# Substitutions in a minibinder against a SmpA/OmlA domain protein

The target is a lipoprotein SmpA/OmlA domain-containing protein from Nitrospinaceae.

Target sequence: MTIKGFNIAGVLFLFFLSGCGTVGQNFDSSQVNSIQSNVTNQTEILDKFGPPYKEGIENGQVMWTYQFDQWNALGPAKSKDMVILFDEKNVVRAYRYTTSEPE

Starting binder sequence: SLKANRLAERVDREINKYAEKGIDAFLEFMKEVVREMKEIAKGDVSEDDVDMFIVVFRTLVNRARRLPGFKEELLKDIIEEYAEIMKEANQ

Modelled complex:
């Protein structure tokens, strides 16, 4: 067997390494419309979307951030962002979801 | 309140447009949003209004940090003005 097969495999390997990049963790954005302020609790958010990319405190309240960026050398980047603010009983007070792409 | 909801809806509609224009245009958009928050806060602000400001502002900051040319010092004055609005709103 010649090294021609090695060259093809090497080229494919390089494309996978250079052609795929992500930041954050992907999450199922199809369930965003099921979130209800003052009703949905933190456990339900975990069940729908998994653990957040970042957890913090804003104005004394727990805030979760979901963030997923995907890029490649040949196409436009994809970004999904969600921010959720919880009250002291871990119920959603407010949230915003934004995406760089149409639904 | 109705005014805070309208501001949040405007941000949802326009955020991608200004992000596509670049960091300088996006920062001016953020300043416009903070100015509107300040105008809303001149009246009585509810806890719901404060919570809405929090998620709207964080959404803008999160997007700005991912734009080409972003540097943390670019947000300094905007964050300071926002912080003053929020300090007064919690009194």
């Amino acid at each position: 067997m010649t090294i021609k097969g090695f060259n093809i495999a090497g080229v494919l390997f390089l494309f996978f390494l250079s052609g795929c990049g992500t930041v954050g963790q992907n999450f199922d954005s199809s369930q965003v419309n099921s979130i209800q302020s003052n009703v949905t609790n933190q456990t339900e958010i975990l069940d729908k979307f998994g653990p957040p990319y970042k957890e913090g405190i804003e104005n004394g309240q727990v805030m979760w951030t979901y963030q997923f960026d995907q890029w490649n050398a040949l196409g436009p980047a994809k970004s999904k962002d969600m921010v959720i603010l919880f009250d002291e009983k871990n119920v959603v007070r407010a949230y915003r979801y934004t995406t760089s792409e149409p639904e | 309140s109705l005014k805070a909801n309208r501001l949040a809806e405007r941000v949802d509609r326009e955020i991608n447009k200004y992000a596509e224009k670049g960091i300088d245009a996006f920062l001016e958009f953020m300043k416009e949003v903070v100015r509107e928050m300040k105008e809303i806060a001149k009246g009585d602000v509810s806890e719901d209004d404060v919570d809405m400001f929090i998620v709207v502002f964080r959404t803008l900051v999160n997007r700005a940090r991912r734009l080409p040319g972003f540097k943390e010092e670019l947000l300094k004055d905007i964050i300071e003005e926002y912080a003053e609005i929020m300090k007064e709103a919690n009194q």

All structures and outcomes described here are computational predictions about the interface, not measurements.

## Trial 1: N62W

N62W is predicted to fall far below the starting design, which is the reference until a variant improves on it. On binder helix 3, Asn62 only grazes the target's Thr65 and Val83. The variant cannot be placed reliably, perhaps because the indole ring needs more room.

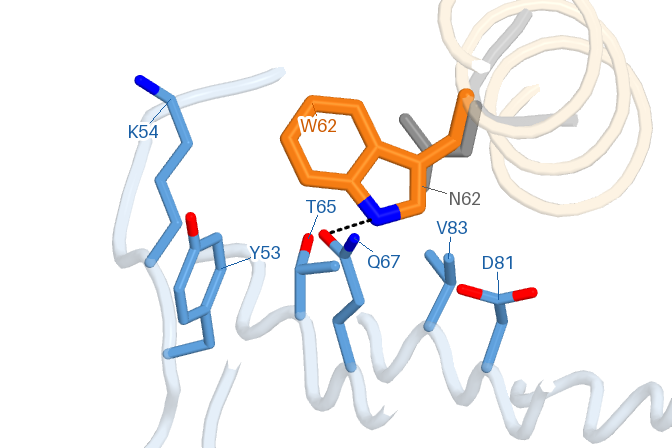
N62W near target Thr65 and Val83, with the old side chain gray, the new one orange and target residues blue. Dashes in these pictures mark polar contacts in a single prediction; the text goes by what most predictions agree on, which may be fewer bonds.

## Trial 2: R66S

In the R66S variant, predicted recognition of the target is much poorer. Arg66 of binder helix 3 lies against target Gln67 and forms salt bridges with Asp69 and Asp81. Serine has neither the reach nor the charge for this, which may explain why no dependable complex emerges.

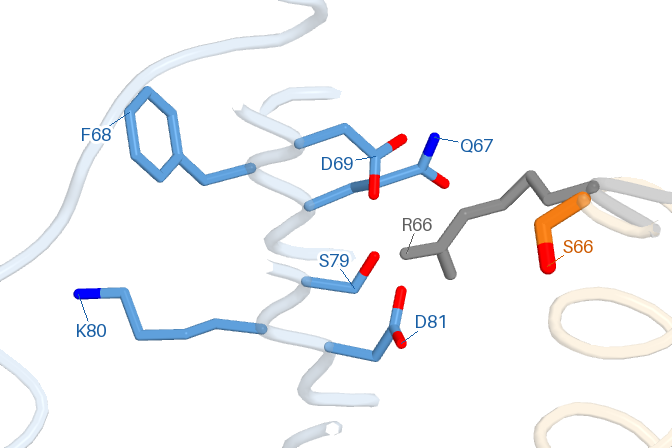
R66S overlaid on the reference pose, with target Gln67, Asp69 and Asp81.

## Trial 3: E47L, D48E and I54L

For E47L, D48E and I54L together, the computed verdict is a large loss. On binder helix 3, Glu47 brushes target Arg93, Asp48 pairs with that arginine, and Ile54 rests on target Glu58, Asn59 and Leu85. The variant's position is uncertain, and no single substitution can be blamed.

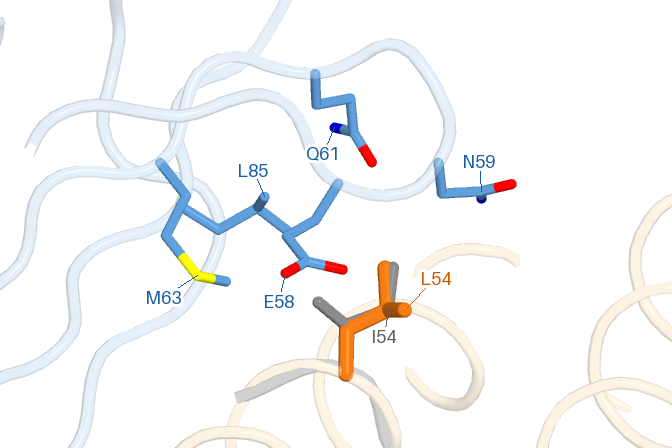
I54L overlaid on the reference pose, with target Glu58, Asn59 and Leu85.

## Trial 4: D12Q

D12Q is predicted to weaken binding greatly. Asp12, on binder helix 1, forms a salt bridge with target Arg96. With neutral glutamine, no convincing binding mode appears, suggesting that the charge pair helps anchor this helix.

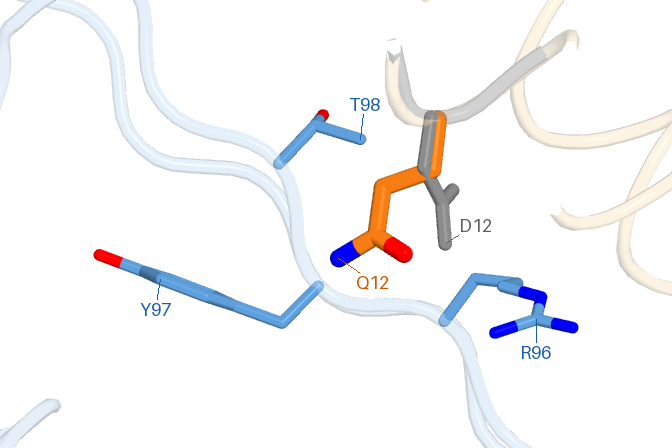
D12Q overlaid on the reference pose, with target Arg96.

## Trial 5: I54Y

The I54Y variant is expected to associate far less readily than the reference. The binder's Ile54 fits against target Glu58, Asn59 and Leu85, where a strand meets a loop. Tyrosine may be too bulky for this spot, and the complex is left poorly defined.

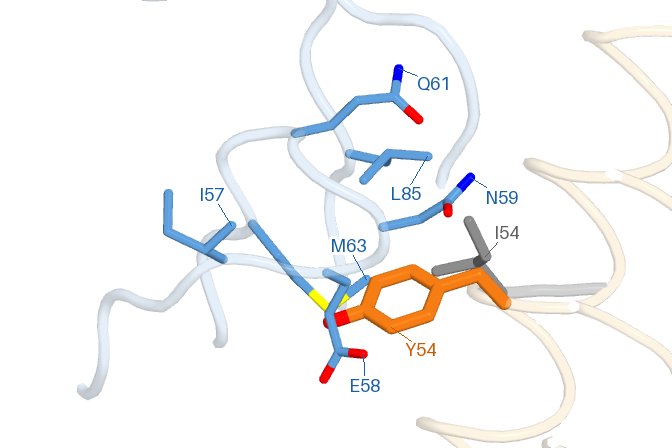
I54Y overlaid on the reference pose, with target Glu58, Asn59 and Leu85.

## Trial 6: M52Q

Prediction places M52Q far below the reference. Met52, on binder helix 3, has only a glancing contact with target Arg96, yet the variant has no reliable placement. So light a contact does not explain the loss.

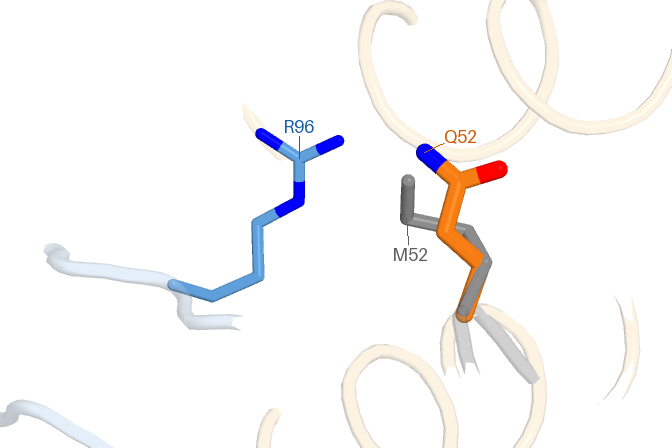
M52Q overlaid on the reference pose, with target Arg96.

## Trial 7: D48K

With D48K, modelled recognition is much poorer. The binder gives up the salt bridge from Asp48 to target Arg93, and its orientation becomes uncertain. Lysine probably replaces an attraction with a repulsion.

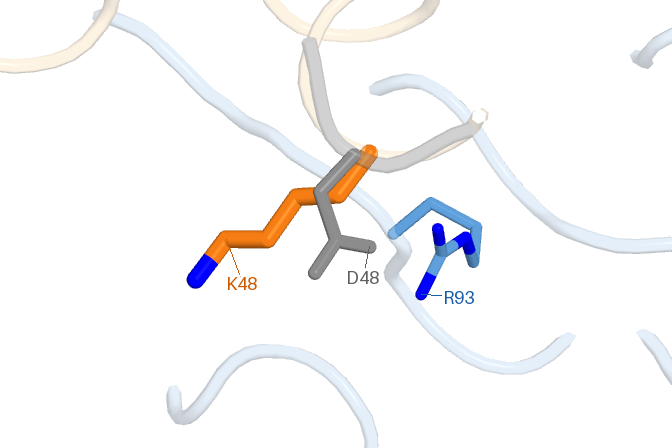
D48K overlaid on the reference pose, with target Arg93.

## Trial 8: V55S, N62Q and R66I

The predicted verdict on V55S, N62Q and R66I is a heavy loss. Val55 of binder helix 3 nestles against the target's strands at Val83, Ala94, Tyr95 and Arg96. Serine offers less nonpolar surface there, and isoleucine cannot reproduce the salt bridges of binder Arg66. No trustworthy complex results, though the separate effects are unknown.

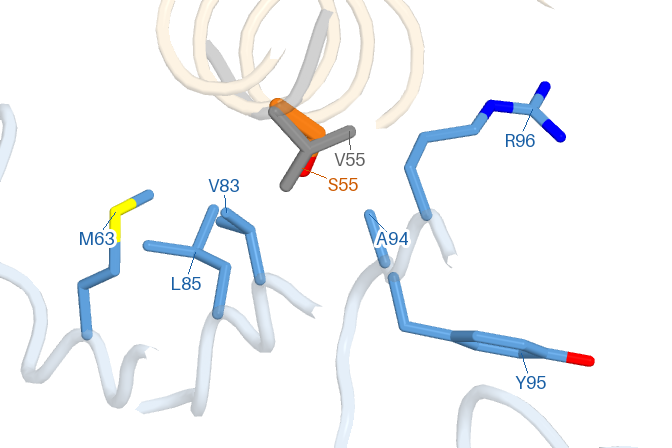
V55S overlaid on the reference pose, with target Val83, Ala94, Tyr95 and Arg96.

## Trial 9: E9D

E9D strengthens predicted binding. Glu9, on binder helix 1, has no persistent target contact, whereas the shorter Asp9 lightly meets target Arg96. Its negative charge may be better positioned, although this contact is thin evidence. E9D is carried forward in the new reference.

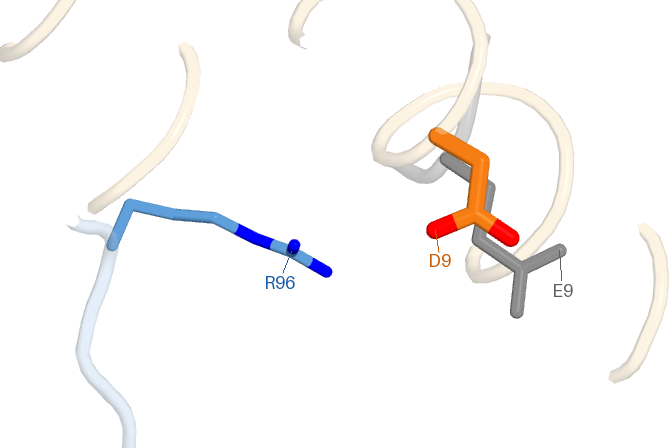
E9D with target Arg96.

## Trial 10: R63F

The R63F variant is expected to associate far less readily than the reference. On binder helix 3, the salt bridge from Arg63 to target Asp81 gives way to phenylalanine packing against Asp81 and Thr98. Binder Arg66 shifts its packing from target Gln67 to Asp69, and binder Glu47 gains a salt bridge to target Arg93. Covering a carboxylate with a nonpolar ring may be the main cost.

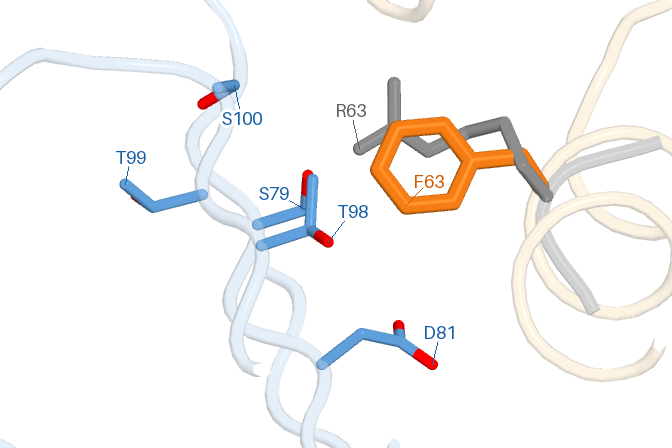
R63F with target Asp81 and Thr98.

## Trial 11: D12S

D12S is computed to rank below the reference. The binder's Ser12 still reaches target Arg96, but through a hydrogen bond instead of a salt bridge. Taken with D12Q, this suggests that polarity alone does not replace the negative charge.

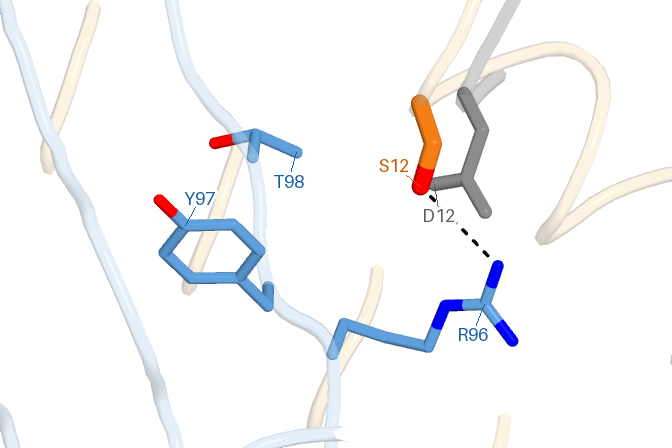
D12S with target Arg96, Tyr97 and Thr98.

## Trial 12: E47K

In the E47K variant, predicted recognition is better. Binder Glu47 only skims target Arg93, while Lys47 donates a hydrogen bond to target Gln61. Reaching this new partner plausibly outweighs having a positive charge near the arginine. E47K joins E9D in the reference.

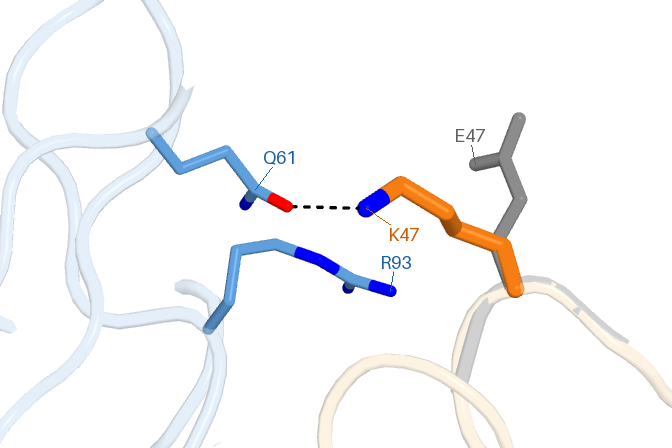
E47K with target Gln61 and Arg93.

## Trial 13: M52F, V55H and R63E

For M52F, V55H and R63E, the computed result is a large loss. The variant finds no well-defined position. Binder His55 may crowd the patch around target Val83, Glu63 may repel target Asp81, and Phe52 replaces a methionine that lightly met target Arg96. These effects cannot be separated.

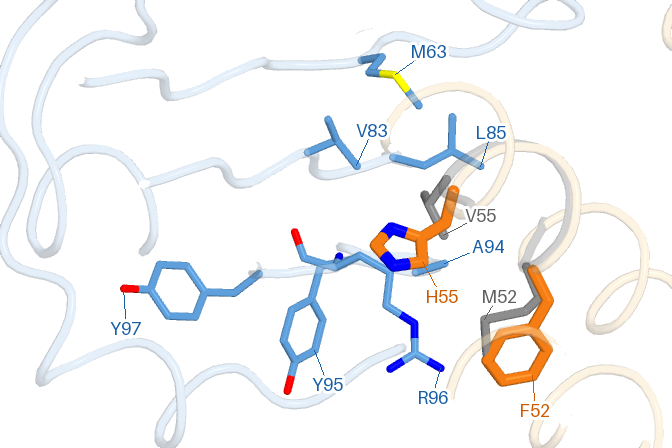
V55H and M52F overlaid on the reference pose, with target Val83, Ala94, Tyr95 and Arg96.

## Trial 14: E20K, L74K and M86I

Together, E20K, L74K and M86I strengthen predicted binding. None of the original residues keeps a contact with the target. Now Ile86 on binder helix 4 packs against target Asn59, Lys20 on helix 1 grazes target Glu101, and Lys74 on helix 4 still has no regular partner. Added packing and charge attraction may both help, but neither is tested alone. All three substitutions enter the reference.

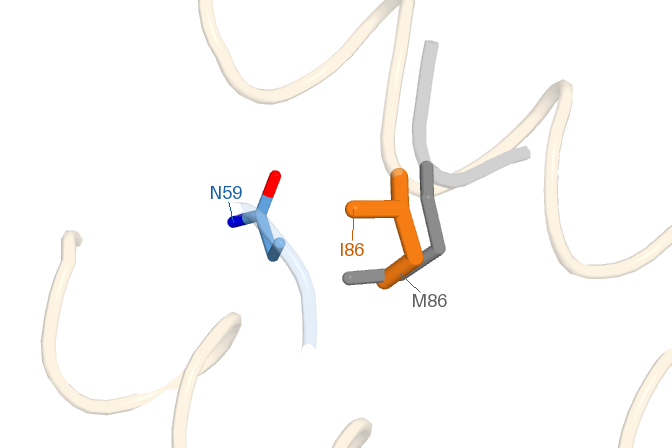
M86I with target Asn59.

## Trial 15: R58K

The R58K variant is expected to associate about as readily as the reference. On binder helix 3, lysine keeps the salt bridge to target Glu58 and the packing against Met63, which may be this position's main job, but no longer rests on Val83. Binder Arg63 loses its bridge to target Asp81, while binder Arg66 gains packing there. The reference retains Arg58.

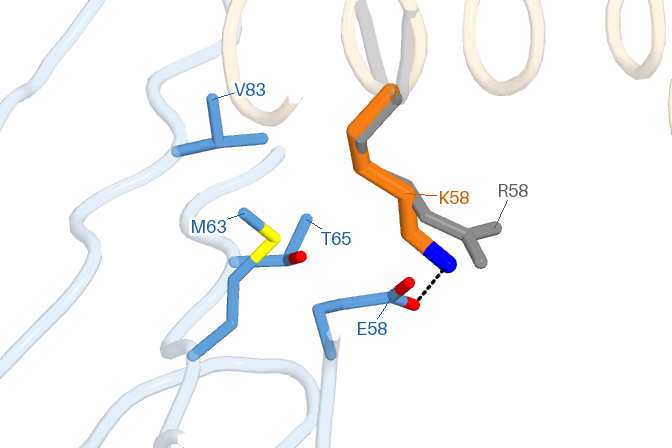
R58K with target Glu58, Met63 and Val83.

## Trial 16: V55I, N62S and N90H

Prediction puts the combination of V55I, N62S and N90H far below the reference. Binder residue 55 trades target Arg96 for Ile84, and the faint contacts of residue 62 move to target Gln67 and Asp81. On binder helix 4, His90 keeps the asparagine's hydrogen bond to target Asn59 and adds packing.

Other contacts appear, including a hydrogen bond from binder Tyr82 to target Glu58. However, binder Asp51 and Arg58 stop packing against target Arg93 and Val83, respectively, and binder Arg63 loses its salt bridge. The interface may have shifted unfavorably, with no one substitution identifiable as the cause.

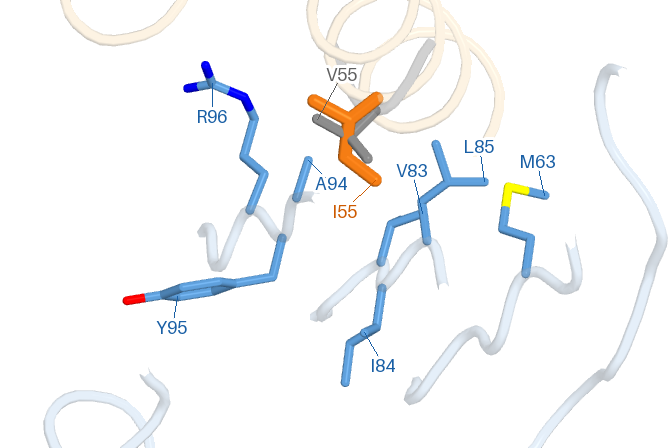
V55I with target Val83, Ile84, Ala94, Tyr95 and Arg96.

## Trial 17: R66P

R66P greatly weakens predicted binding. Binder Arg66 bridges to target Asp69 and Asp81, lies along Gln67 and hydrogen-bonds to Ser79, whereas proline merely packs against Asp69. Binder Lys47, Ile54 and Arg63 also lose contacts, although Ile15 and Asn62 gain some. As with serine, the missing charge is a likely cause, and proline may also distort the helix.

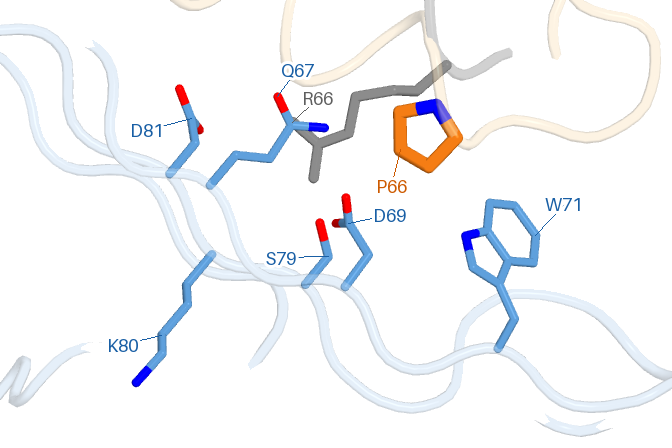
R66P with target Gln67, Asp69, Ser79 and Asp81.

## The resulting design

The best design is the reference from trial 14, carrying E9D, E20K, E47K, L74K and M86I. It is predicted to be far better than the starting design, and its interface is modelled with confidence.

Final binder sequence: SLKANRLADRVDREINKYAKKGIDAFLEFMKEVVREMKEIAKGDVSKDDVDMFIVVFRTLVNRARRLPGFKEEKLKDIIEEYAEIIKEANQ

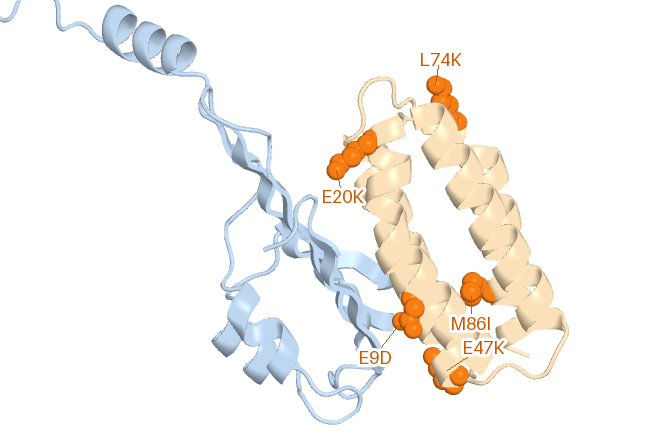
The final complex, with the target pale blue, the binder pale orange and side chains that differ from the start as orange spheres.

## What this target wants from a binder

The predictions favor a helix laid against the target's strands, with compact nonpolar residues between matched charges. At the center of binder helix 3, Ile54 and Val55 cover the surface around target Val83, Leu85 and Ala94. On one side, acidic Asp48 and Asp51 pair with target Arg93. On the other, Arg63 and Arg66 meet the target's acidic Asp81, and Arg66 also reaches Asp69. Binder position 58 accepts arginine or lysine opposite target Glu58.

The neighboring helices extend this interface. Helix 1 favors aspartate at positions 9 and 12 near target Arg96, and its Asn16 hydrogen-bonds to the backbone of target Thr99. Helix 4 meets target Asn59 through Ile86 and Asn90.

The predictions disfavor removing or reversing the charges at binder positions 12, 48, 63 and 66, placing large aromatic rings at 54 or 62, and replacing Met52 with glutamine. Changes to Val55 also fare poorly, though they are tested only in combination. The predicted gains all come from positions that had little or no target contact, as when Lys47 reaches target Gln61, so the favored approach is to preserve the central contacts and explore their edges.